Our target is a prolyl-tRNA synthetase associated domain-containing protein from Eubacteriales: MNMDTEKRVYETLDLLEIKYYKHEHIPVYTIEDADKLEIDLKGMLCKNLFLRNRKGDIHYLIILDENKRLDLKELAKQIGSSSLSFASEYRLFRYLGLAPGSVSPFGLINDKEKEVIVLMDRDIASAEIVNFHPNVNNVTLELSYDDFEKFIRWQKNQYSFVDI

Our starting binder is a nanobody of 118 residues: QVQLQESGGGLVQPGGSLRLSCAASGFIVSDYVLSWVRQAPGEGREWVSSIEPNRSDIYYADSVKGRFTIARDNVKNTLYLLMDSLKSDDTAVYYCARADPDYPEPSWGQGTQVTVSS

This is the structural model for those sequences.
């Protein structure tokens, strides 16, 4: 995904008067790369996983602490979905305009039909500060959780809390 | 630990058939997008086929469409590539790959050699 998408993220956050801080770092391509990062981030670093139901007609973006593991069977039971699986890069691009390694809730600006359902792990609501990649793998954005939730509500996608 | 182990390659004459297998461990194959990718001598990697989780949405490169079939056995946790009507251009090392949900680099197997020669 490209710099135009990142630029739209900043423009949208500025429009909403959301304060954020950019942290630049080396690019991350693998989990081994991520393990080697030495970044002094305030707050929680979140990861974002794009899921589909069995039929492939419902898509979810699940947002959770990077250090937590997602149990797809337990999540499916909790939300009343058929079996869940990770969505393909084709689906990721179609619904969120994103490439692998760049998944971020800021991709919701590309979901014009508001089809993606956002699932937020309840633990992230307890954080004062949250961190996300803005559609590139060498930048991390730091913002308050309250401002992050403001962005989510502004997008008008359906969202709810889950317990991971 | 994610592991992918390919097998089933070999030497075959043009027009012949082979079935490649990719035994997976450390993850459930139906949770992930899985692919076959091949690399001919002296060339880059070429995507061959992908299969999406659960729905069996399936994609093929134009070069193999109608001749190759990707399949998944969820009980054996194994991905297959059934290759029919093989041509010399299909000669390559064939790799099984699992898409990573977080990172752009997939998990790779070690590869299995397919050689098509008259």
């Amino acid at each position: 995904m490209n710099m135009d998408t990142e630029k739209r993220v900043y423009e949208t956050l500025d429009l909403l008067e959301i304060k954020y801080y950019k942290h630049e770092h080396i690019p991350v391509y693998t989990i081994e790369d991520a393990d080697k990062l030495e970044i002094d981030l305030k707050g929680m670093l979140c990861k974002n996983l794009f899921l589909r139901n069995r039929k492939g007609d419902i898509h979810y973006l699940i947002i959770l602490d990077e250090n937590k593991r997602l149990d797809l069977k337990e999540l499916a039971k909790q939300i009343g979905s058929s079996s869940l699986s990770f969505a393909s890069e084709y689906r990721l691009f179609r619904y969120l305009g994103l490439a692998p390694g760049s998944v971020s809730p800021f991709g919701l600006i590309n979901d014009k039909e508001k089809e993606v359902i956002v699932l937020m792990d309840r633990d992230i609501a307890s954080a004062e500060i949250v961190n996300f990649h803005p559609n590139v793998n060498n930048v991390t954005l730091e913002l308050s959780y309250d401002d992050f939730e403001k962005f989510i509500r502004w997008q008008k996608n359906q969202y709810s809390f889950v317990d991971i | 630990q994610v592991q992918l182990q390919e097998s089933g390659g070999g030497l075959v004459q043009p027009g012949g058939s082979l079935r490649l297998s990719c035994a997976a461990s450390g993850f459930i194959v139906s949770d992930y997008v899985l692919s076959w990718v091949r690399q001919a001598p002296g060339e880059g990697r070429e995507w061959v086929s992908s299969i999406e989780p659960n729905r069996s949405d399936i994609y093929y490169a134009d070069s193999v469409k109608g001749r190759f079939t990707i399949a998944r056995d969820n009980v054996k946790n194994t991905l297959y590539l059934l290759m029919d009507s093989l041509k010399s251009d299909d000669t390559a090392v064939y790799y099984c790959a699992r898409a990573d949900p977080d990172y752009p680099e997939p998990s790779w197997g070690q590869g299995t050699q397919v050689t098509v020669s008259s």

Let's look at the site, numbering each chain sequentially rather than by an antibody scheme. The binder's CDR1 loop lies against the target's Leu72, Phe86 and Ser88. CDR2 faces a basic patch that includes Arg52, Arg54 and Arg91, while CDR3 reaches the stretch from Val28 to Ala34. All the structures and binding outcomes here are computed, and none is measured. We compare each design with the best so far, which I'll call the template.

We begin with Y32E in CDR1, where Tyr32 rests against the target's Phe86. For this change, predicted binding to the target is far lower. The binder can no longer be placed reliably, so there are no new contacts to read. A carboxylate is probably a poor substitute for a ring beside that nonpolar side chain.

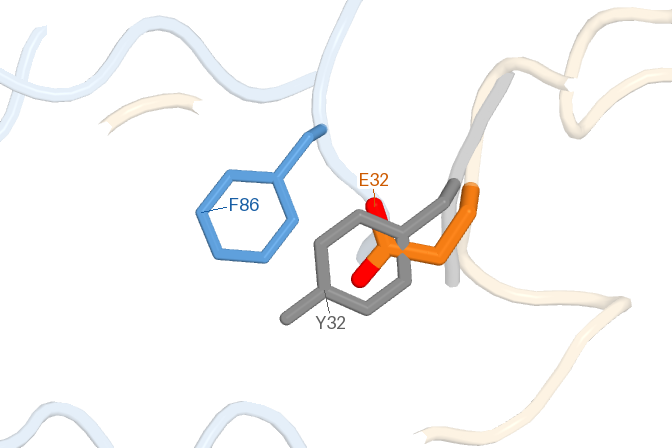
Y32E, laid onto the template's pose near target Phe86, with the old side chain gray, the new one orange and the target's residues blue. Here and below, any dashes link polar atoms that lie close in one sampled model; the text follows the consensus of the predictions, so the two can differ.

Next comes E52W/P104L. The binder's Glu52, in CDR2, forms salt bridges with target Arg52 and Arg91 and a hydrogen bond with Ser88; Pro104, in CDR3, touches target Tyr29, Pro100 and Gly101. When you put both changes into the binder, predicted affinity falls sharply. No dependable pose emerges. Losing the salt bridges is a plausible cause, but this design can't separate the two changes.

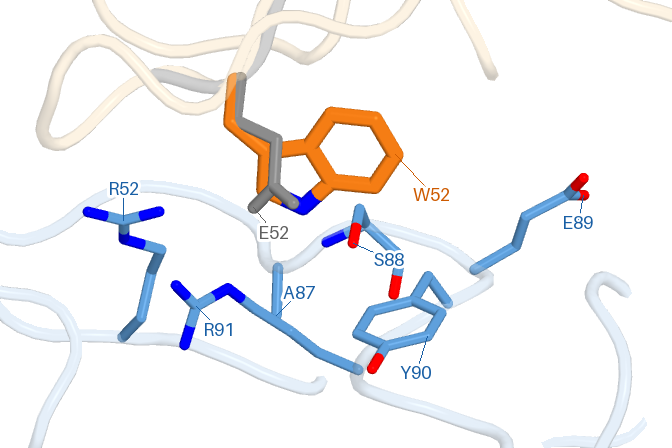
E52W, laid onto the template's pose, with target Arg52, Ser88, Tyr90 and Arg91.

Now take P53W, at a CDR2 proline that sits against target Ser85. Once it is made, the binder is expected to grip the target more loosely than the template does. Its placement is uncertain, but I suspect that tryptophan is too bulky for this spot.

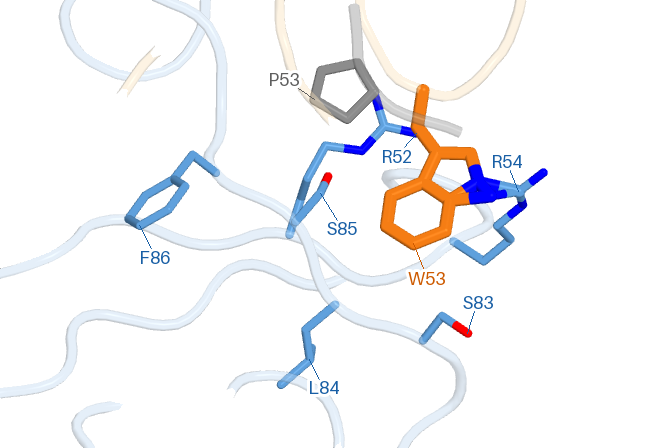
P53W, with target Arg52, Arg54, Ser85 and Phe86.

D31Y/P53H replaces that same proline along with Asp31 in CDR1, which touches target Leu72 and shares a backbone hydrogen bond with Phe86. The prediction for this pair: binding down against the template. The modelled complex is too uncertain to interpret. Either new ring might crowd the interface, and we can't assign the blame.

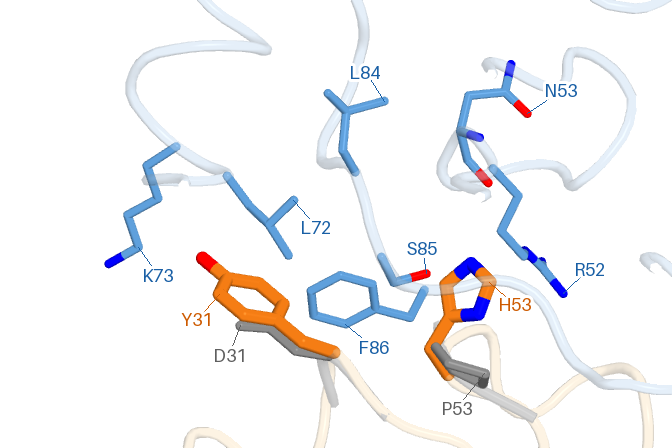
D31Y/P53H, laid onto the template's pose, with target Leu72, Ser85 and Phe86.

Over in CDR3 we have D102E. Asp102 only grazes the target's Lys47, Asn48, Leu49 and Gly101. For D102E, computed binding is higher, and this design becomes the template. Glu102 now lies against Lys47 and forms a salt bridge with it. The charge is unchanged, so the likely explanation is reach: an extra methylene carries the carboxylate to the lysine.

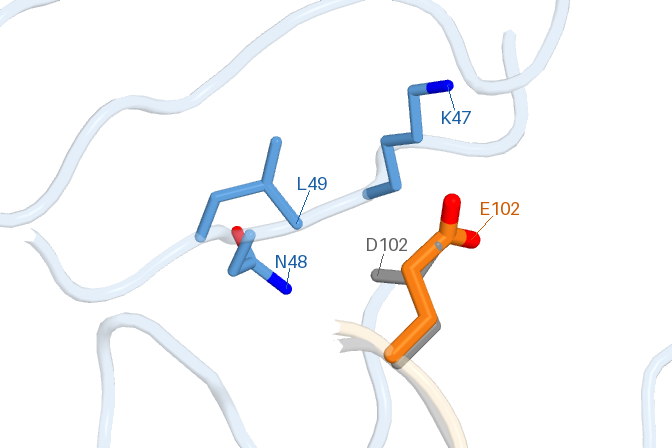
D102E, with target Lys47, Asn48 and Leu49.

Two residues along, P104S replaces the proline we saw against target Tyr29, Pro100 and Gly101. When you put serine here, modelled affinity falls. The binder has no well-defined position afterward. Proline offers a nonpolar ring and restricts the loop's backbone, and serine may give up both advantages.

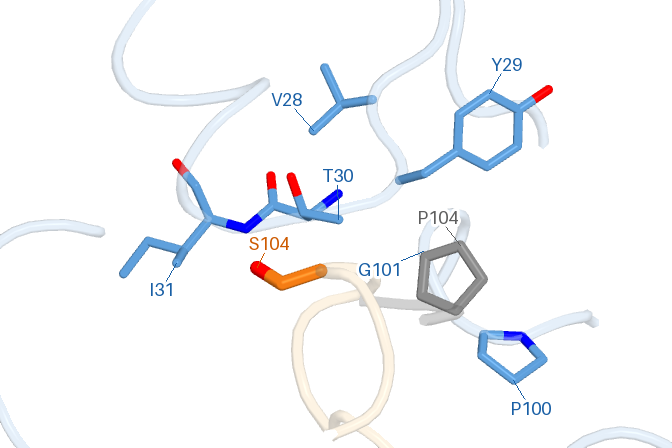
P104S, laid onto the template's pose, with target Tyr29, Pro100 and Gly101.

We return to Y32E, now with Glu102 in place, again removing the ring that meets target Phe86. With this change made, the binder is predicted to hold on far more loosely than the template. Again we get no trustworthy pose. The salt bridge gained in CDR3 apparently can't compensate for the loss in CDR1.

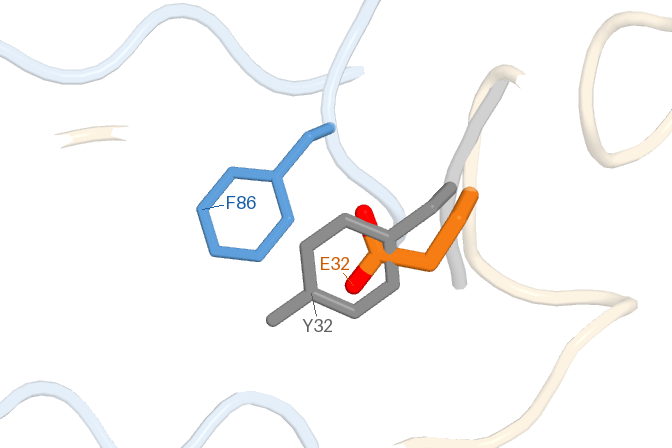
Y32E, laid onto the template's pose, beside target Phe86.

Consider Y103S. Tyr103, in CDR3, spreads across the target's Val28, Tyr29, Thr30, Ile31 and Ala34. The computed result: binding far down against the template. The model can't settle on a placement. Serine is too small to cover that surface, and this particular template seems to depend on the coverage.

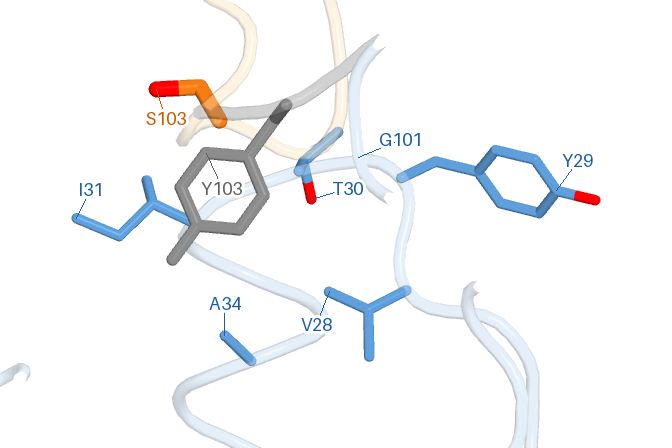
Y103S, laid onto the template's pose, with target Val28, Tyr29, Thr30, Ile31 and Ala34.

Back in CDR2, we have P53S/S56G. Pro53 leans on target Ser85, while Ser56 has no consistent partner. For this pair, predicted binding is far higher, and both changes join Glu102 in the template. Ser53 makes a hydrogen bond to Ser85, so a small polar residue may suit a spot where tryptophan fares poorly. Glycine could also help the loop turn, and neither change can take the credit alone.

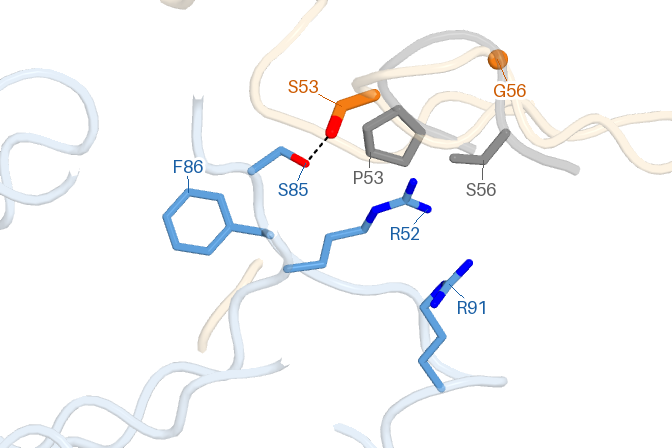
P53S/S56G, with target Arg52, Ser85, Phe86 and Arg91.

The next design is D31V, at the aspartate that touches target Leu72 and pairs with the backbone of Phe86. When you put valine there, predicted affinity drops steeply. The binder adopts a different pose, in which Val31 has no lasting contact. You might expect valine to suit a leucine neighbour, but its branched side chain may disturb the backbone pairing.

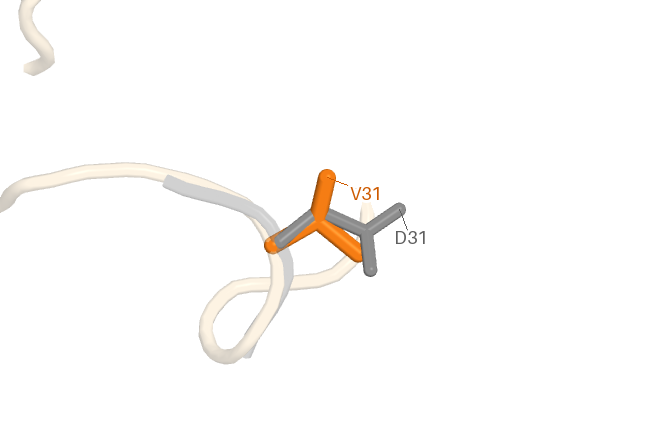
D31V, with the old binder laid onto the new pose.

What about E52S? This shortens and neutralizes the glutamate that engages target Arg52, Arg91 and Ser88. Once it is made, the modelled grip is far looser than the template's. The pose shifts, and the binder's Ser52 merely brushes target Tyr90. With position 52 changed alone, we have better grounds to infer that those arginines need an acidic partner here.

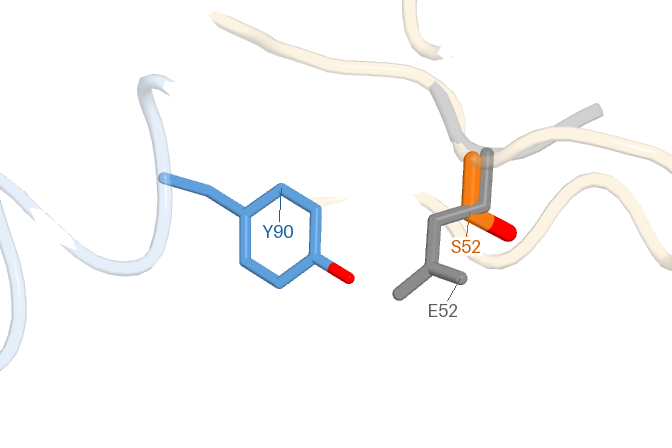
E52S, with the old binder laid onto the new pose and target Tyr90 drawn.

In the same loop, R55G removes an arginine that lies against the target's Arg54. The prediction for R55G: binding up against the template, so we carry it forward. Gly55 makes no steady contact itself, but the binder's Asp31 now packs against target Phe86, and its Tyr59 against target Tyr90. Removing a positive charge beside a basic patch may let the binder settle closer, though added flexibility could also contribute.

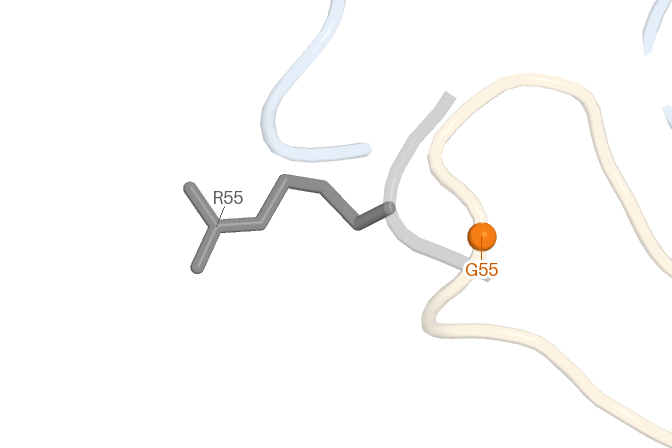
R55G, with the old binder laid onto the new pose.

Now Y32V puts a smaller, nonpolar side chain in place of the ring against target Phe86. For this change, computed binding is much lower. Val32 has no stable contact, and neighbouring Asp31 loses its hold on target Leu72 and Phe86, backbone hydrogen bond included. Elsewhere, the binder's Ser35 and Ser50 gain hydrogen bonds to target Glu89, and its Asn54 meets Ser85, without making up the loss. Being nonpolar seems insufficient at position 32.

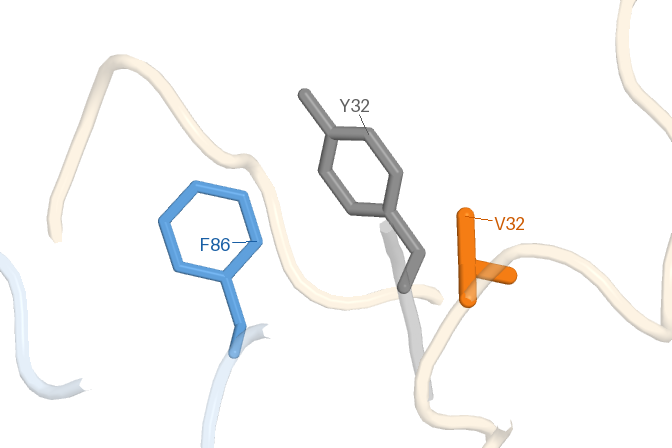
Y32V, with target Phe86.

Y32G removes that partner of Phe86 altogether. When you put glycine in, expected affinity falls a long way. No reliable arrangement is found. Taken with glutamate and valine, this suggests that the tyrosine's large aromatic surface is what matters.

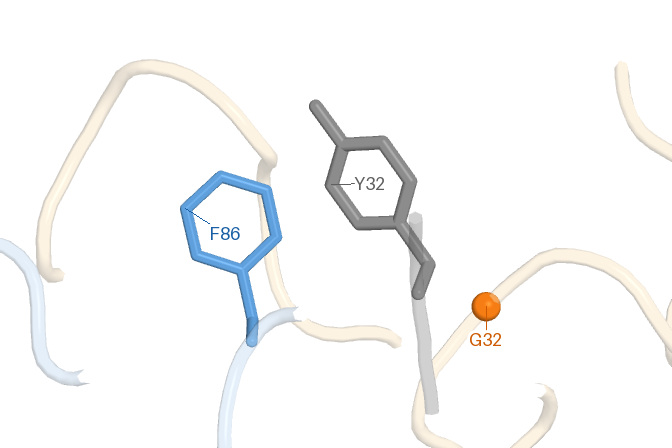
Y32G, with target Phe86.

We revisit Y103S on the current template, where Tyr103 still covers target Val28 through Ile31, and Ala34. Once it is made, the binder is predicted to grip about as tightly as the template, which stays as it is. Ser103 just skims target Gly101. The binder's Glu105 loses its backbone hydrogen bond to Tyr29 and its contact with Thr30, while Glu102 gains a contact with target Leu49. These contacts don't explain the tolerance; perhaps the remodelled CDR2 makes the binder less dependent on this tyrosine.

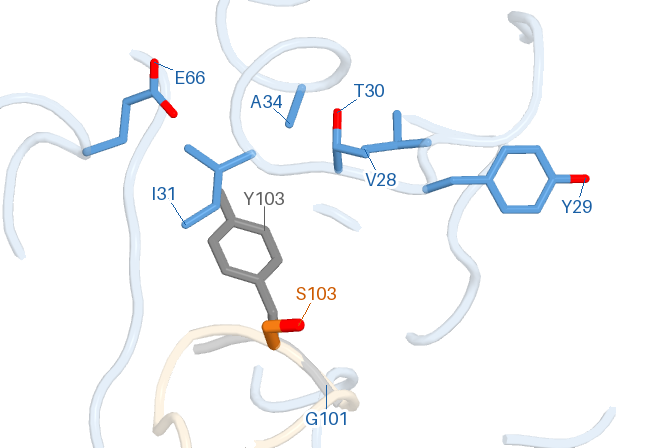
Y103S, with target Val28, Tyr29, Thr30, Ile31, Ala34 and Gly101.

The best design overall carries P53S/R55G/S56G/D102E. Its interface is modelled with confidence, and its predicted binding is far stronger than the starting binder's.

Here is its sequence: QVQLQESGGGLVQPGGSLRLSCAASGFIVSDYVLSWVRQAPGEGREWVSSIESNGGDIYYADSVKGRFTIARDNVKNTLYLLMDSLKSDDTAVYYCARADPEYPEPSWGQGTQVTVSS

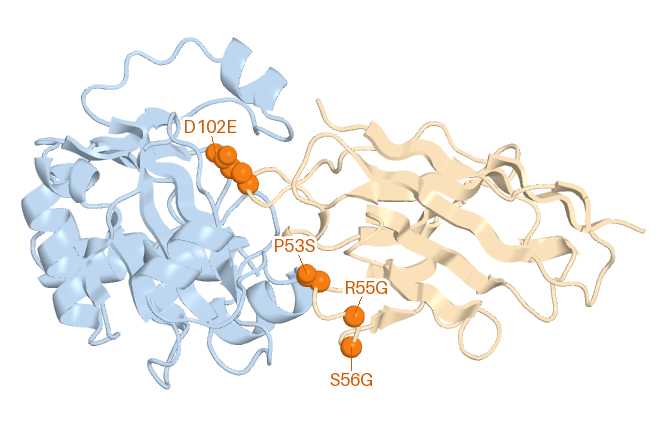
The whole final complex, with the target pale blue, the binder pale orange and the side chains that differ from the start as orange spheres.

So what does this target want from a binder? In CDR1, the predictions favor tyrosine at 32 against target Phe86, with Asp31 beside it touching Leu72 and pairing with the target's backbone. They disfavor glutamate, valine or glycine at 32, and valine at 31.

In CDR2, they favor acids facing target Arg52 and Arg91. Glu52 has direct support, while Asp57 bridges to the same arginines but is never varied. Small residues are favored in between: glycine at 55, and serine at 53 together with glycine at 56. The hydrogen bond from Ser53 isn't among the final contacts, so size or loop shape may matter more. Bulk at 53 and arginine at 55 look best avoided.

In CDR3, the predictions favor glutamate at 102, long enough to reach target Lys47, although the final model shows contact without the salt bridge. They also favor proline over serine at 104, against target Tyr29 and Gly101. Tyr103 covers the surface around target Ile31, but how much it adds to predicted binding depends on the rest of the binder.